# Antibody Fv variants against a ribonuclease P protein

The target was the ribonuclease P protein component from Chromatiales.

Target sequence: MIDAPPEARSARAENAEPAAVTGGRFPRAVRLLSGRDYQRVMRGRDRIHTANLMLALRCNPEGEARLGLAVSRKRVRLAHERNRVKRIAREEFRLARADLPGMDIVVLAKPGVDALTLPDLHRQMRQALQKASRKCAVS

Starting Fv, with VH and VL each numbered sequentially: VH: QVQLVQSGAEVKKPGSSVKVSCKASGGTFTDYVLHWVRQAPGQGLEWIGRIDPKYDEINYNQKFKGRATITADKSTSTAYMELSSLRSEDTAVYYCARSKRSSGGPFDYWGQGTLVTVSS VL: QIQLTQSPSSLSASVGDRVTITCSASSSVFHMYWYQQKPGKAPKAWIYYTDILQSGVPSRFSGSGSGTDYTLTISSLQPEDFATYYCQQFSGNSVTFGGGTKVEIK

Backbone model:
């Protein structure tokens, strides 16, 4: 069994709570990955890289897109900066969901992510999501 | 085999309303999002709105908000689009089409279209 | 609302020509989708996720682009390719279409 990277292991306890994505009166919540789902995604080989982010992917064409966040203290030392990265990741995921196939996505931070401007962080997250959607596209 | 079968052509007077139906067969009605798209003679495609019957989620093109009403009846696997306060500019072929919810995918199946003619 | 501008609105071409159709968005979009429509018929899904061909679409078709600028290209036009092509995008749960490009016999 392939273990998660050290950063990912430490970040599992800090996974973000579900972000609600609503439609009509009571829209469904964006589900965070359970520990088992998290491990399943991390054991796969599908990765998307930007300069300062990595997305681990698992295609799930029968389901809906789900988001996990693994922004470790090792990579982003300050709590408010970790929260900023998580907030932007959730926001970009929420905006992109209509374009996303069924997939589980874990977002991990790479060095330098906490030095990005807000526009740059948004841009990298959108770029990563666009690339991820192509990897799980099925007809 | 997936099919979307629409109600027949209609001739309406200005100021009246029209309700077009779209019956889906083949597959599970609540697995897909149903869209309404119209095309005036010689013109391009114009999106009216959508309904996601699993979540009862409805979204409209802002241009039609207040005049268009989209509904669905899960027991008959039928979606409806009603357009009120008709004008001559509403003369068009009205299509229903479906997309997968999570694929963000193309409109992969289309109804045959319903011609709505609005004339005095 | 994101507006999609297709260019050209119409073109005349001969069998065998390379044809390029553009679709420009008023702000950045995630993916572009393309449809083929022949007179009297409903549109058919043609290209999705910017550059993935729908099943049954000939390999002479391709899509490309990112951000605001997207293209559909036909490398060697065939008689069955004379049709109108529409681009389409999602923004959240909203949808817009481009104005269409009619490809006609020269």
């Amino acid at each position: 069994m392939i273990d998660a990277p050290p950063e990912a292991r430490s970040a599992r306890a800090e996974n973000a709570e579900p972000a609600a994505v609503t439609g009509g009166r009571f829209p469904r919540a964006v589900r965070l990955l359970s520990g088992r789902d998290y491990q399943r995604v991390m054991r796969g080989r599908d990765r998307i890289h930007t300069a300062n982010l990595m997305l681990a992917l698992r295609c799930n064409p029968e389901g809906e897109a789900r988001l996990g966040l693994a922004v470790s203290r090792k990579r982003v030392r300050l709590a408010h900066e970790r929260n900023r990265v998580k907030r932007i990741a959730r926001e970009e995921f929420r905006l992109a969901r209509a374009d996303l196939p069924g997939m589980d996505i874990v977002v991990l931070a790479k060095p330098g992510v906490d030095a990005l401007t807000l526009p740059d962080l948004h841009r990298q997250m959108r770029q990563a999501l666009q690339k991820a959607s192509r990897k799980c596209a099925v007809s | 085999q997936v099919q979307l079968v629409q109600s027949g052509a209609e001739v309406k007077k200005p100021g009246s309303s029209v309700k077009v139906s779209c019956k889906a067969s083949g597959g599970t009605f609540t697995d897909y999002v149903l869209h309404w798209v119209r095309q005036a003679p010689g013109q391009g495609l114009e999106w009216i709105g959508r309904i996601d019957p699993k979540y009862d989620e409805i979204n409209y093109n802002q241009k039609f908000k207040g005049r268009a009403t989209i509904t669905a009846d899960k027991s008959t696997s039928t979606a409806y689009m009603e357009l009120s306060s008709l004008r001559s500019e509403d003369t068009a072929v009205y299509y229903c089409a479906r997309s997968k919810r999570s694929s963000g995918g193309p409109f992969d199946y289309w109804g045959q279209g319903t011609l709505v003619t609005v004339s005095s | 609302q994101i507006q999609l501008t297709q260019s050209p609105s119409s073109l005349s071409a001969s069998v065998g020509d390379r044809v390029t159709i553009t679709c420009s968005a008023s702000s950045s979009v995630f993916h572009m989708y393309w449809y083929q429509q022949k007179p009297g018929k409903a549109p058919k899904a043609w290209i999705y996720y910017t550059d993935i061909l729908q099943s049954g679409v000939p390999s002479r078709f391709s899509g490309s682009g990112s951000g605001t600028d997207y293209t559909l290209t036909i490398s060697s036009l065939q008689p069955e390719d004379f049709a109108t092509y529409y681009c389409q995008q999602f923004s959240g749960n909203s949808v817009t279409f481009g104005g269409g490009t009619k490809v006609e016999i020269k």

All structures and binding effects reported here were computed, and none was measured.

## VL contacts in CDR-L1 and CDR-L2

VL Tyr33→Phe was predicted to be strongly deleterious relative to the starting design. In CDR-L1, the tyrosine had formed a hydrogen bond with target Asp99. Phenylalanine keeps the ring but lacks the hydroxyl, and the variant could not be placed reliably on the target. So large an effect from so small a change suggested that the bond between hydroxyl and carboxylate helped anchor the interface.

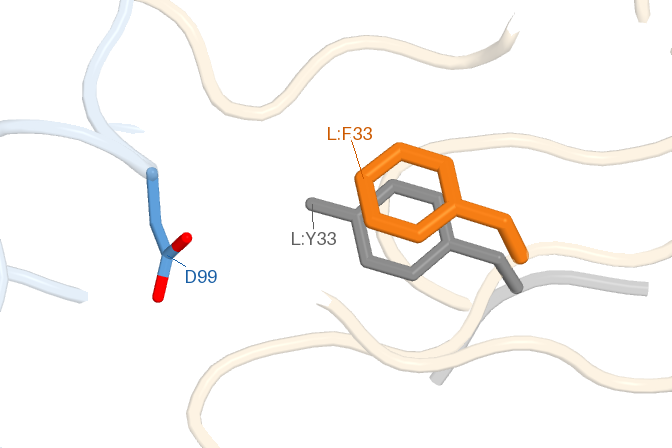
VL Tyr33→Phe beside target Asp99, with the old side chain in gray, the new one in orange and the target residue in blue. Each close-up shows one of several predicted models, with close polar atoms joined by dashes; the description keeps to bonds found in a majority of the models.

With VL Phe30→Ser, predicted affinity was much lower than at the start. The phenyl ring had rested against target Ala96, Asp99, Leu100, Arg126, Leu129 and Gln130, spanning separate helical stretches, and the residue also shared a backbone hydrogen bond with Gln130. No dependable binding mode emerged for the variant. A small polar serine probably could not cover this patch of hydrophobic groups and aliphatic side-chain stems.

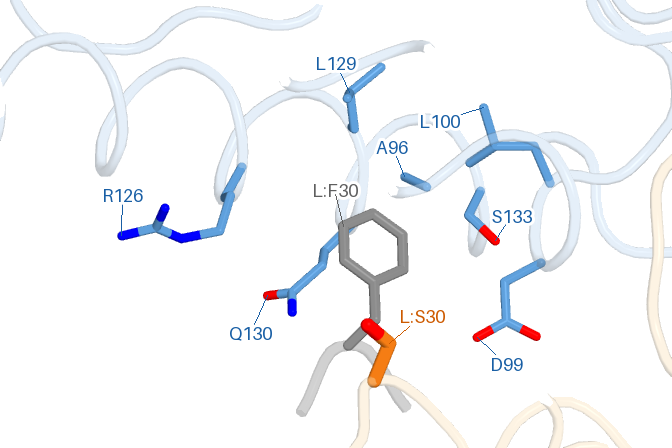
VL Phe30→Ser among target Ala96, Asp99, Leu100, Arg126, Leu129, Gln130 and Ser133.

The VL Tyr49→Trp variant underperformed the starting design in silico. This CDR-L2 tyrosine had hydrogen-bonded to the backbone of target Asp99 while lying against Asp99, Pro101 and Ala137. The variant's placement was uncertain, leaving its contacts unknown. Tryptophan can also donate a hydrogen bond, but its wider ring and differently positioned donor may have suited the site less well.

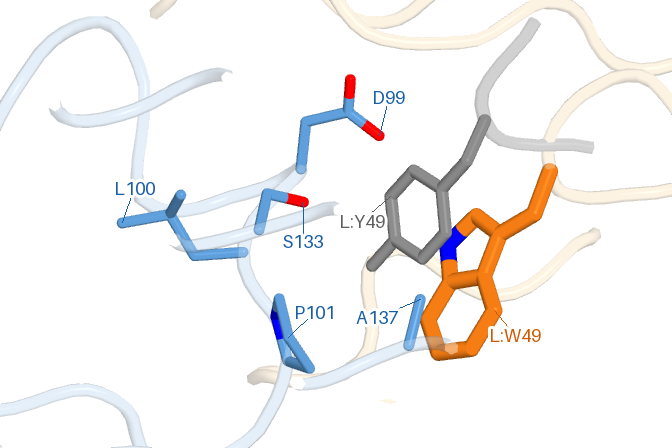
VL Tyr49→Trp with target Asp99, Leu100, Pro101, Ser133 and Ala137.

VL Tyr33→His was predicted to be very harmful, and the starting design remained the current lead. No trustworthy complex was obtained to show whether histidine could take over the hydrogen bond to target Asp99. Its ring nitrogens lie closer to the backbone than a tyrosine hydroxyl does, so a polar ring was plausibly of little use without the necessary reach.

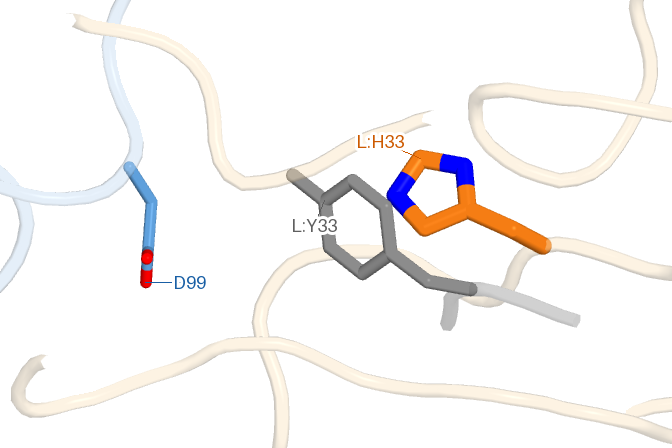
VL Tyr33→His next to target Asp99.

## CDR-H3, CDR-L3 and the Asp99 contact

VH Arg101→Gln was predicted to be beneficial, and the variant became the current lead. The CDR-H3 arginine had held its positive charge close to target Arg28, whereas the neutral glutamine only grazed target Glu64 and Arg97. Elsewhere, VL Val29 gained a backbone hydrogen bond with target Gln130. Since the new side chain made so little contact, relief of charge repulsion was the likeliest explanation.

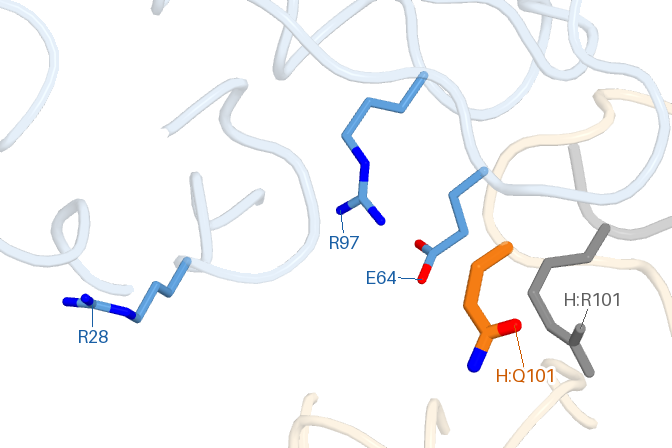
VH Arg101→Gln with target Arg28, Glu64 and Arg97.

Adding VL Gly92→Ile to this lead lowered predicted affinity. The CDR-L3 glycine had joined target Leu95 through a hydrogen bond between their backbones. Isoleucine instead leaned on target Arg94 and Leu95, and the Fv shifted. VH Asp52 gained a salt bridge and VH Gln101 a backbone hydrogen bond, both with target Arg28, and VH Tyr55 settled against target Glu64, while VL Ile52 left target Ala137. The new contacts apparently did not make up for the lost main-chain pairing and altered fit.

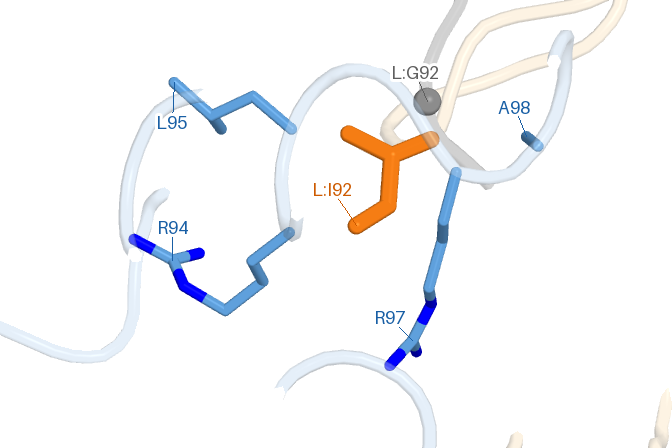
VL Gly92→Ile near target Arg94, Leu95, Arg97 and Ala98, with the earlier binder superimposed on the new pose.

The VL Tyr33→Trp variant was predicted to bind far more weakly than the current lead. Tyrosine had supplied the hydrogen bond to target Asp99, and with tryptophan the Fv had no well-defined position. Taken with phenylalanine and histidine, this implied that an aromatic ring alone was insufficient and that the exact location of the hydroxyl mattered.

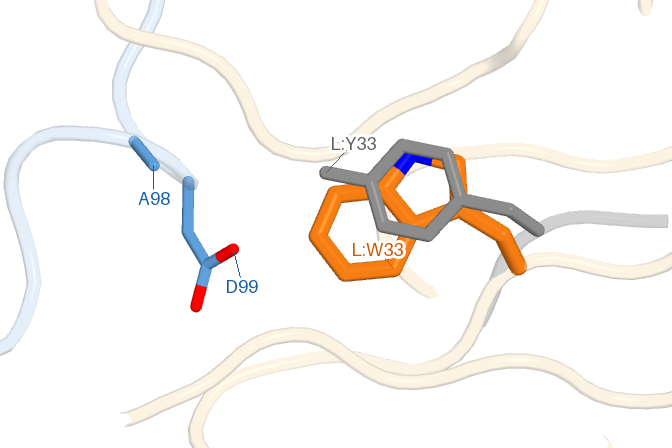
VL Tyr33→Trp beside target Ala98 and Asp99.

VL Gly92→Val underperformed the current lead in silico. Valine replaced the main-chain hydrogen bond to target Leu95 with packing against the same residue. VL Phe30 picked up contact with target Leu100, but VL Phe90 lost its contact with target Ala98. Both β-branched swaps thus gave up the backbone bond, suggesting that their bulk hindered the close approach that glycine allowed.

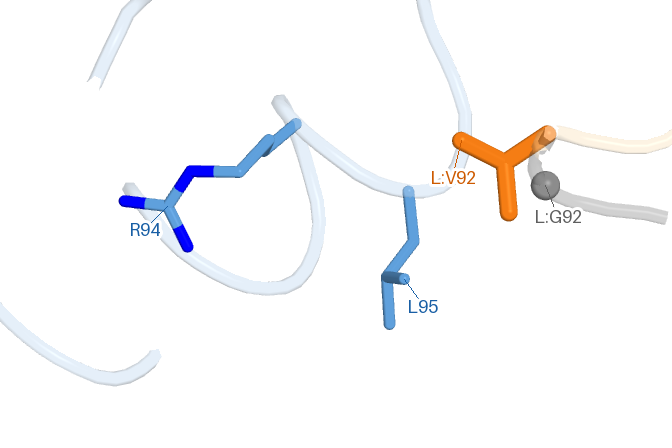
VL Gly92→Val with target Arg94 and Leu95.

VH Ser103→Gln was predicted to be deleterious and was not kept. The CDR-H3 serine had brushed target Ala98, Leu100, Pro101 and Gly102, and glutamine made similarly faint contact with Pro61, Leu100 and Gly102. Meanwhile, VL Val29 lost its backbone hydrogen bond with target Gln130, and VL Tyr49 no longer lay against target Pro101. The longer side chain may have disturbed the seating of VL without adding a firm contact of its own.

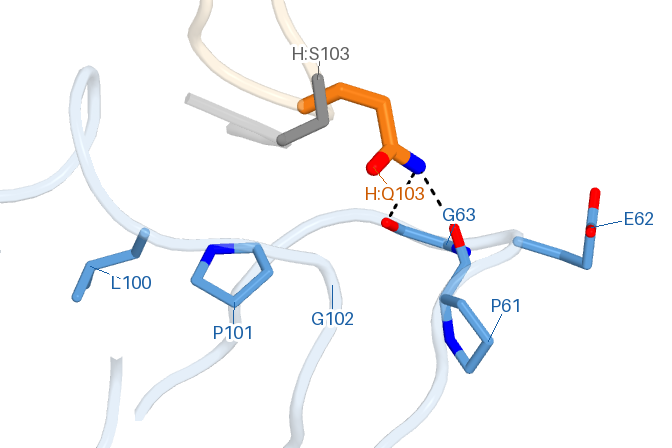
VH Ser103→Gln among target Pro61, Glu62, Gly63, Leu100, Pro101 and Gly102.

## CDR-H2 and the Glu64 loop

Predicted affinity was higher with VH Lys54→Val, which joined VH Gln101 in the current lead. Lysine had formed a salt bridge with target Glu64, while valine had no persistent target contact. The hydrogen bonds from VH Tyr55 to target Glu64 and from VL Gly92 to target Leu95 also disappeared. In exchange, VH Glu57 formed a salt bridge with target Arg94, VH Gly104 paired with the backbone of target Arg97, and VL Tyr33 hydrogen-bonded to the backbone of target Ala98. The benefit seemed to come from this redistribution, which indicated that an individual salt bridge need not favor the interface as a whole.

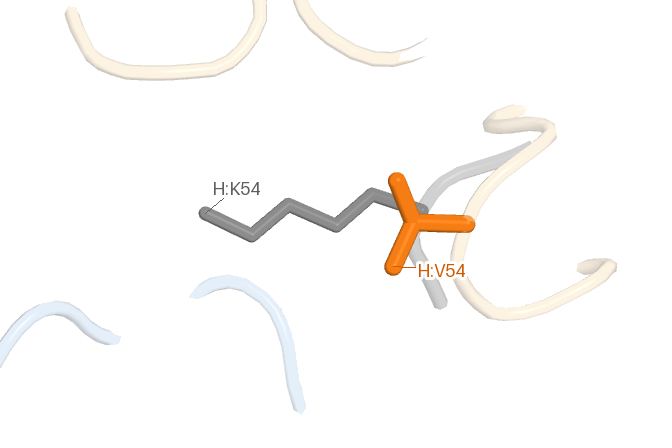
VH Lys54→Val, with the earlier binder superimposed on the new pose and no target residue near enough to be drawn.

## CDR-L1 and CDR-H3 at the helix ends

VL His31→Phe was predicted to be highly deleterious to the current lead. Histidine had sat against target Asp99 and Arg134 and hydrogen-bonded to Ser133. The variant gave no reliable arrangement of the complex. A phenyl ring is somewhat larger and cannot make that hydrogen bond, which probably made it a poor match for such polar surroundings.

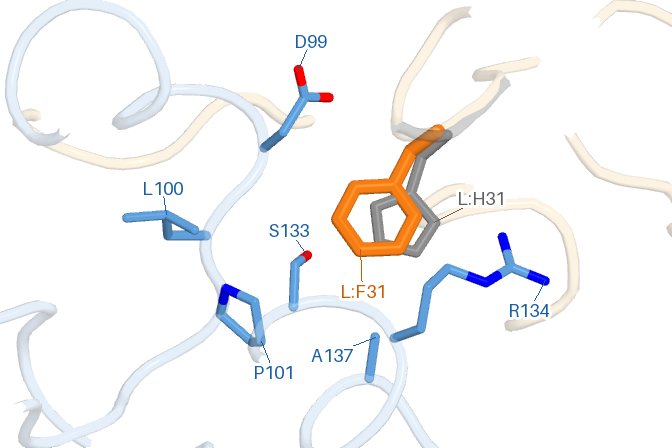
VL His31→Phe, superimposed on the earlier design's pose, with target Asp99, Leu100, Pro101, Ser133, Arg134 and Ala137.

The VH Gly104→Ala variant underperformed the current lead by a wide margin in silico. The glycine backbone had hydrogen-bonded to the backbones of target Arg97 and Leu100, where a helix gives way to a loop. With alanine, the binding mode was unresolved. Even a methyl group may have crowded this close approach or restricted a CDR-H3 conformation open to glycine.

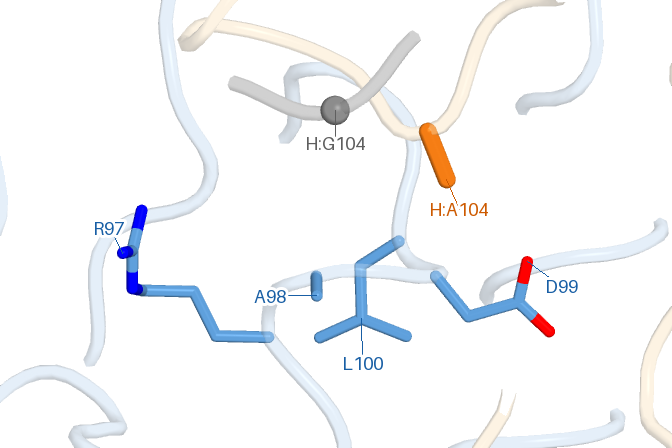
VH Gly104→Ala beside target Arg97, Ala98, Asp99 and Leu100.

VH Gly104→Arg lowered predicted affinity sharply. The same backbone bonds to target Arg97 and Leu100 were at stake, and again no credible complex emerged. Any attraction to nearby target Asp99 was evidently not enough. Similar results for a small neutral side chain and a long charged one pointed to the loss of glycine itself as the cause.

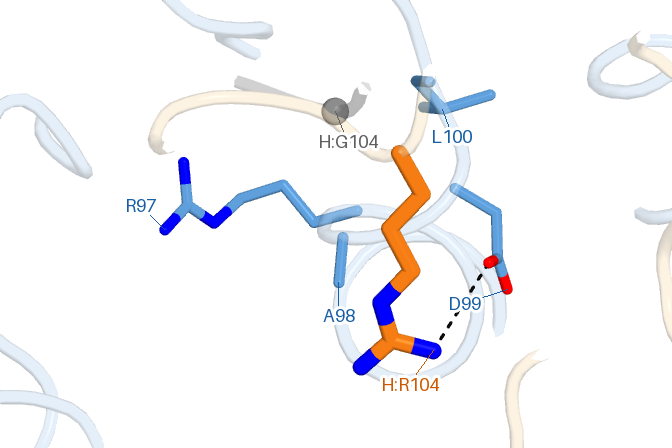
VH Gly104→Arg beside target Arg97, Ala98, Asp99 and Leu100.

With VL Tyr33→Lys, the Fv was predicted to bind much more weakly, so the current lead was unchanged. In that lead, the tyrosine hydrogen-bonded to target Asp99 and to the backbone of Ala98. Lysine could in principle pair with the aspartate, but the variant's position was too uncertain to show this. A flexible amine apparently could not stand in for a hydroxyl held on a rigid ring.

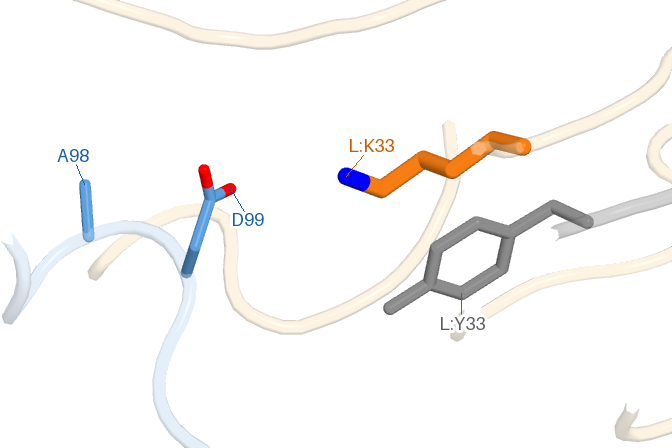
VL Tyr33→Lys with target Ala98 and Asp99.

## The CDR-H2 loop

VH Pro53→Thr was predicted to be strongly beneficial and was carried into the current lead. Neither residue made lasting contact with the target, but the neighbors changed: VH Asp52 gained a salt bridge with target Arg97, and VH Val54 and VH Tyr55 closed against the same arginine. In CDR-H3, VH Ser102 lost its packing against target Glu64, and VH Gly104 lost its backbone bonds to target Arg97 and Leu100. The effect was presumably indirect, with removal of the constraining proline ring letting CDR-H2 settle around target Arg97.

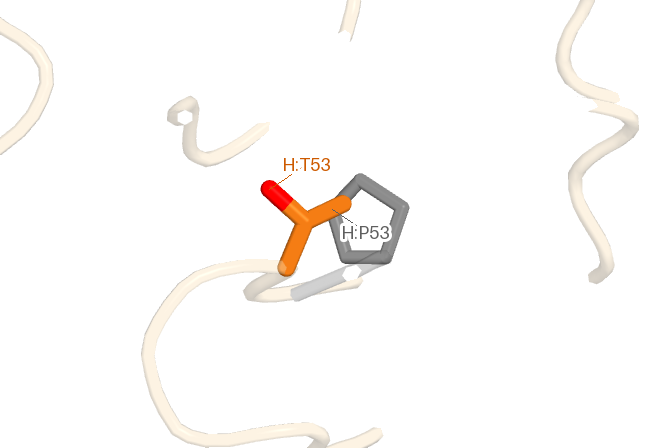
VH Pro53→Thr, with no target residue close enough to be shown.

VH Val54→Lys, which restored the starting residue, was predicted to be very harmful and was not retained. Valine had by now been nestled against target Pro27 and Arg97, whereas lysine only skimmed Glu64. The Fv shifted, losing the salt bridge between VH Asp52 and target Arg97 and the contacts of VH Tyr55 with target Arg25 and Val30, although VL Ser28 gained a backbone hydrogen bond with target Arg126. A long cationic side chain probably fitted this arginine-rich surface poorly, consistent with the preference for valine whether VH position 53 held proline or threonine.

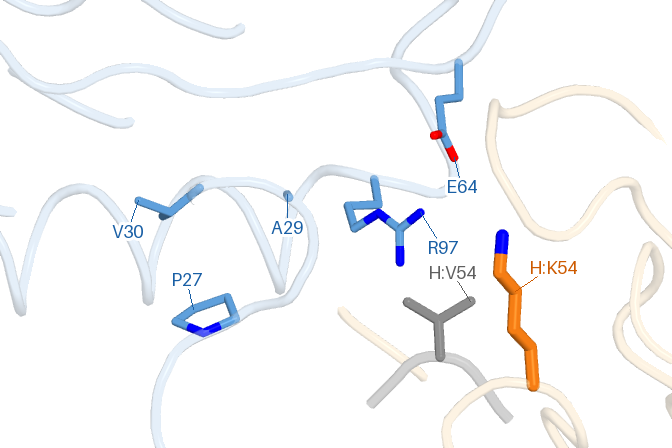
VH Val54→Lys with target Pro27, Ala29, Val30, Glu64 and Arg97.

## The whole interface

The best design overall carried VH Pro53→Thr/Lys54→Val/Arg101→Gln with an unchanged VL. It was predicted to bind far more tightly than the starting Fv, and its interface was modelled with confidence.

Final sequence: VH: QVQLVQSGAEVKKPGSSVKVSCKASGGTFTDYVLHWVRQAPGQGLEWIGRIDTVYDEINYNQKFKGRATITADKSTSTAYMELSSLRSEDTAVYYCARSKQSSGGPFDYWGQGTLVTVSS VL: QIQLTQSPSSLSASVGDRVTITCSASSSVFHMYWYQQKPGKAPKAWIYYTDILQSGVPSRFSGSGSGTDYTLTISSLQPEDFATYYCQQFSGNSVTFGGGTKVEIK

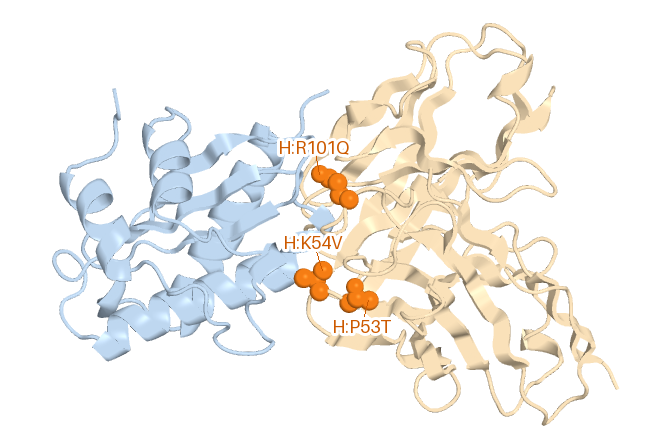
The final complex, with the target in pale blue, the binder in pale orange and the side chains that differ from the start as orange spheres.

On VL, the predictions favored keeping the original contacts with the target's helices: Tyr33 with its hydroxyl at target Asp99, a large hydrophobic Phe30 across the helical patch, and a hydrogen-bonding His31 at target Ser133. Tyrosine was preferred to tryptophan at VL position 49, and glycine to β-branched residues at VL position 92.

On VH, they favored a CDR-H2 that complemented the target's arginines. In the final model, VH Asp52 and VH Glu57 paired with target Arg97 and Arg94, respectively, and VH Tyr55 lay against target Arg25, Pro27, Val30, Arg94 and Arg97, although these VH residues were not themselves swapped. Threonine was preferred to proline at VH position 53, compact valine to lysine at 54, and neutral glutamine to arginine at 101, where it ultimately hydrogen-bonded to the backbone of target Pro61 and Gly63. Small residues suited the adjoining part of CDR-H3: VH Ser103, which finally hydrogen-bonded to target Glu64, and VH Gly104, though both were tested only before the contacts of that loop last rearranged.

The predictions argued against positive charge at VH positions 54 and 101, added bulk where the backbones approached closely, and removal of the polar groups facing target Asp99 and Ser133.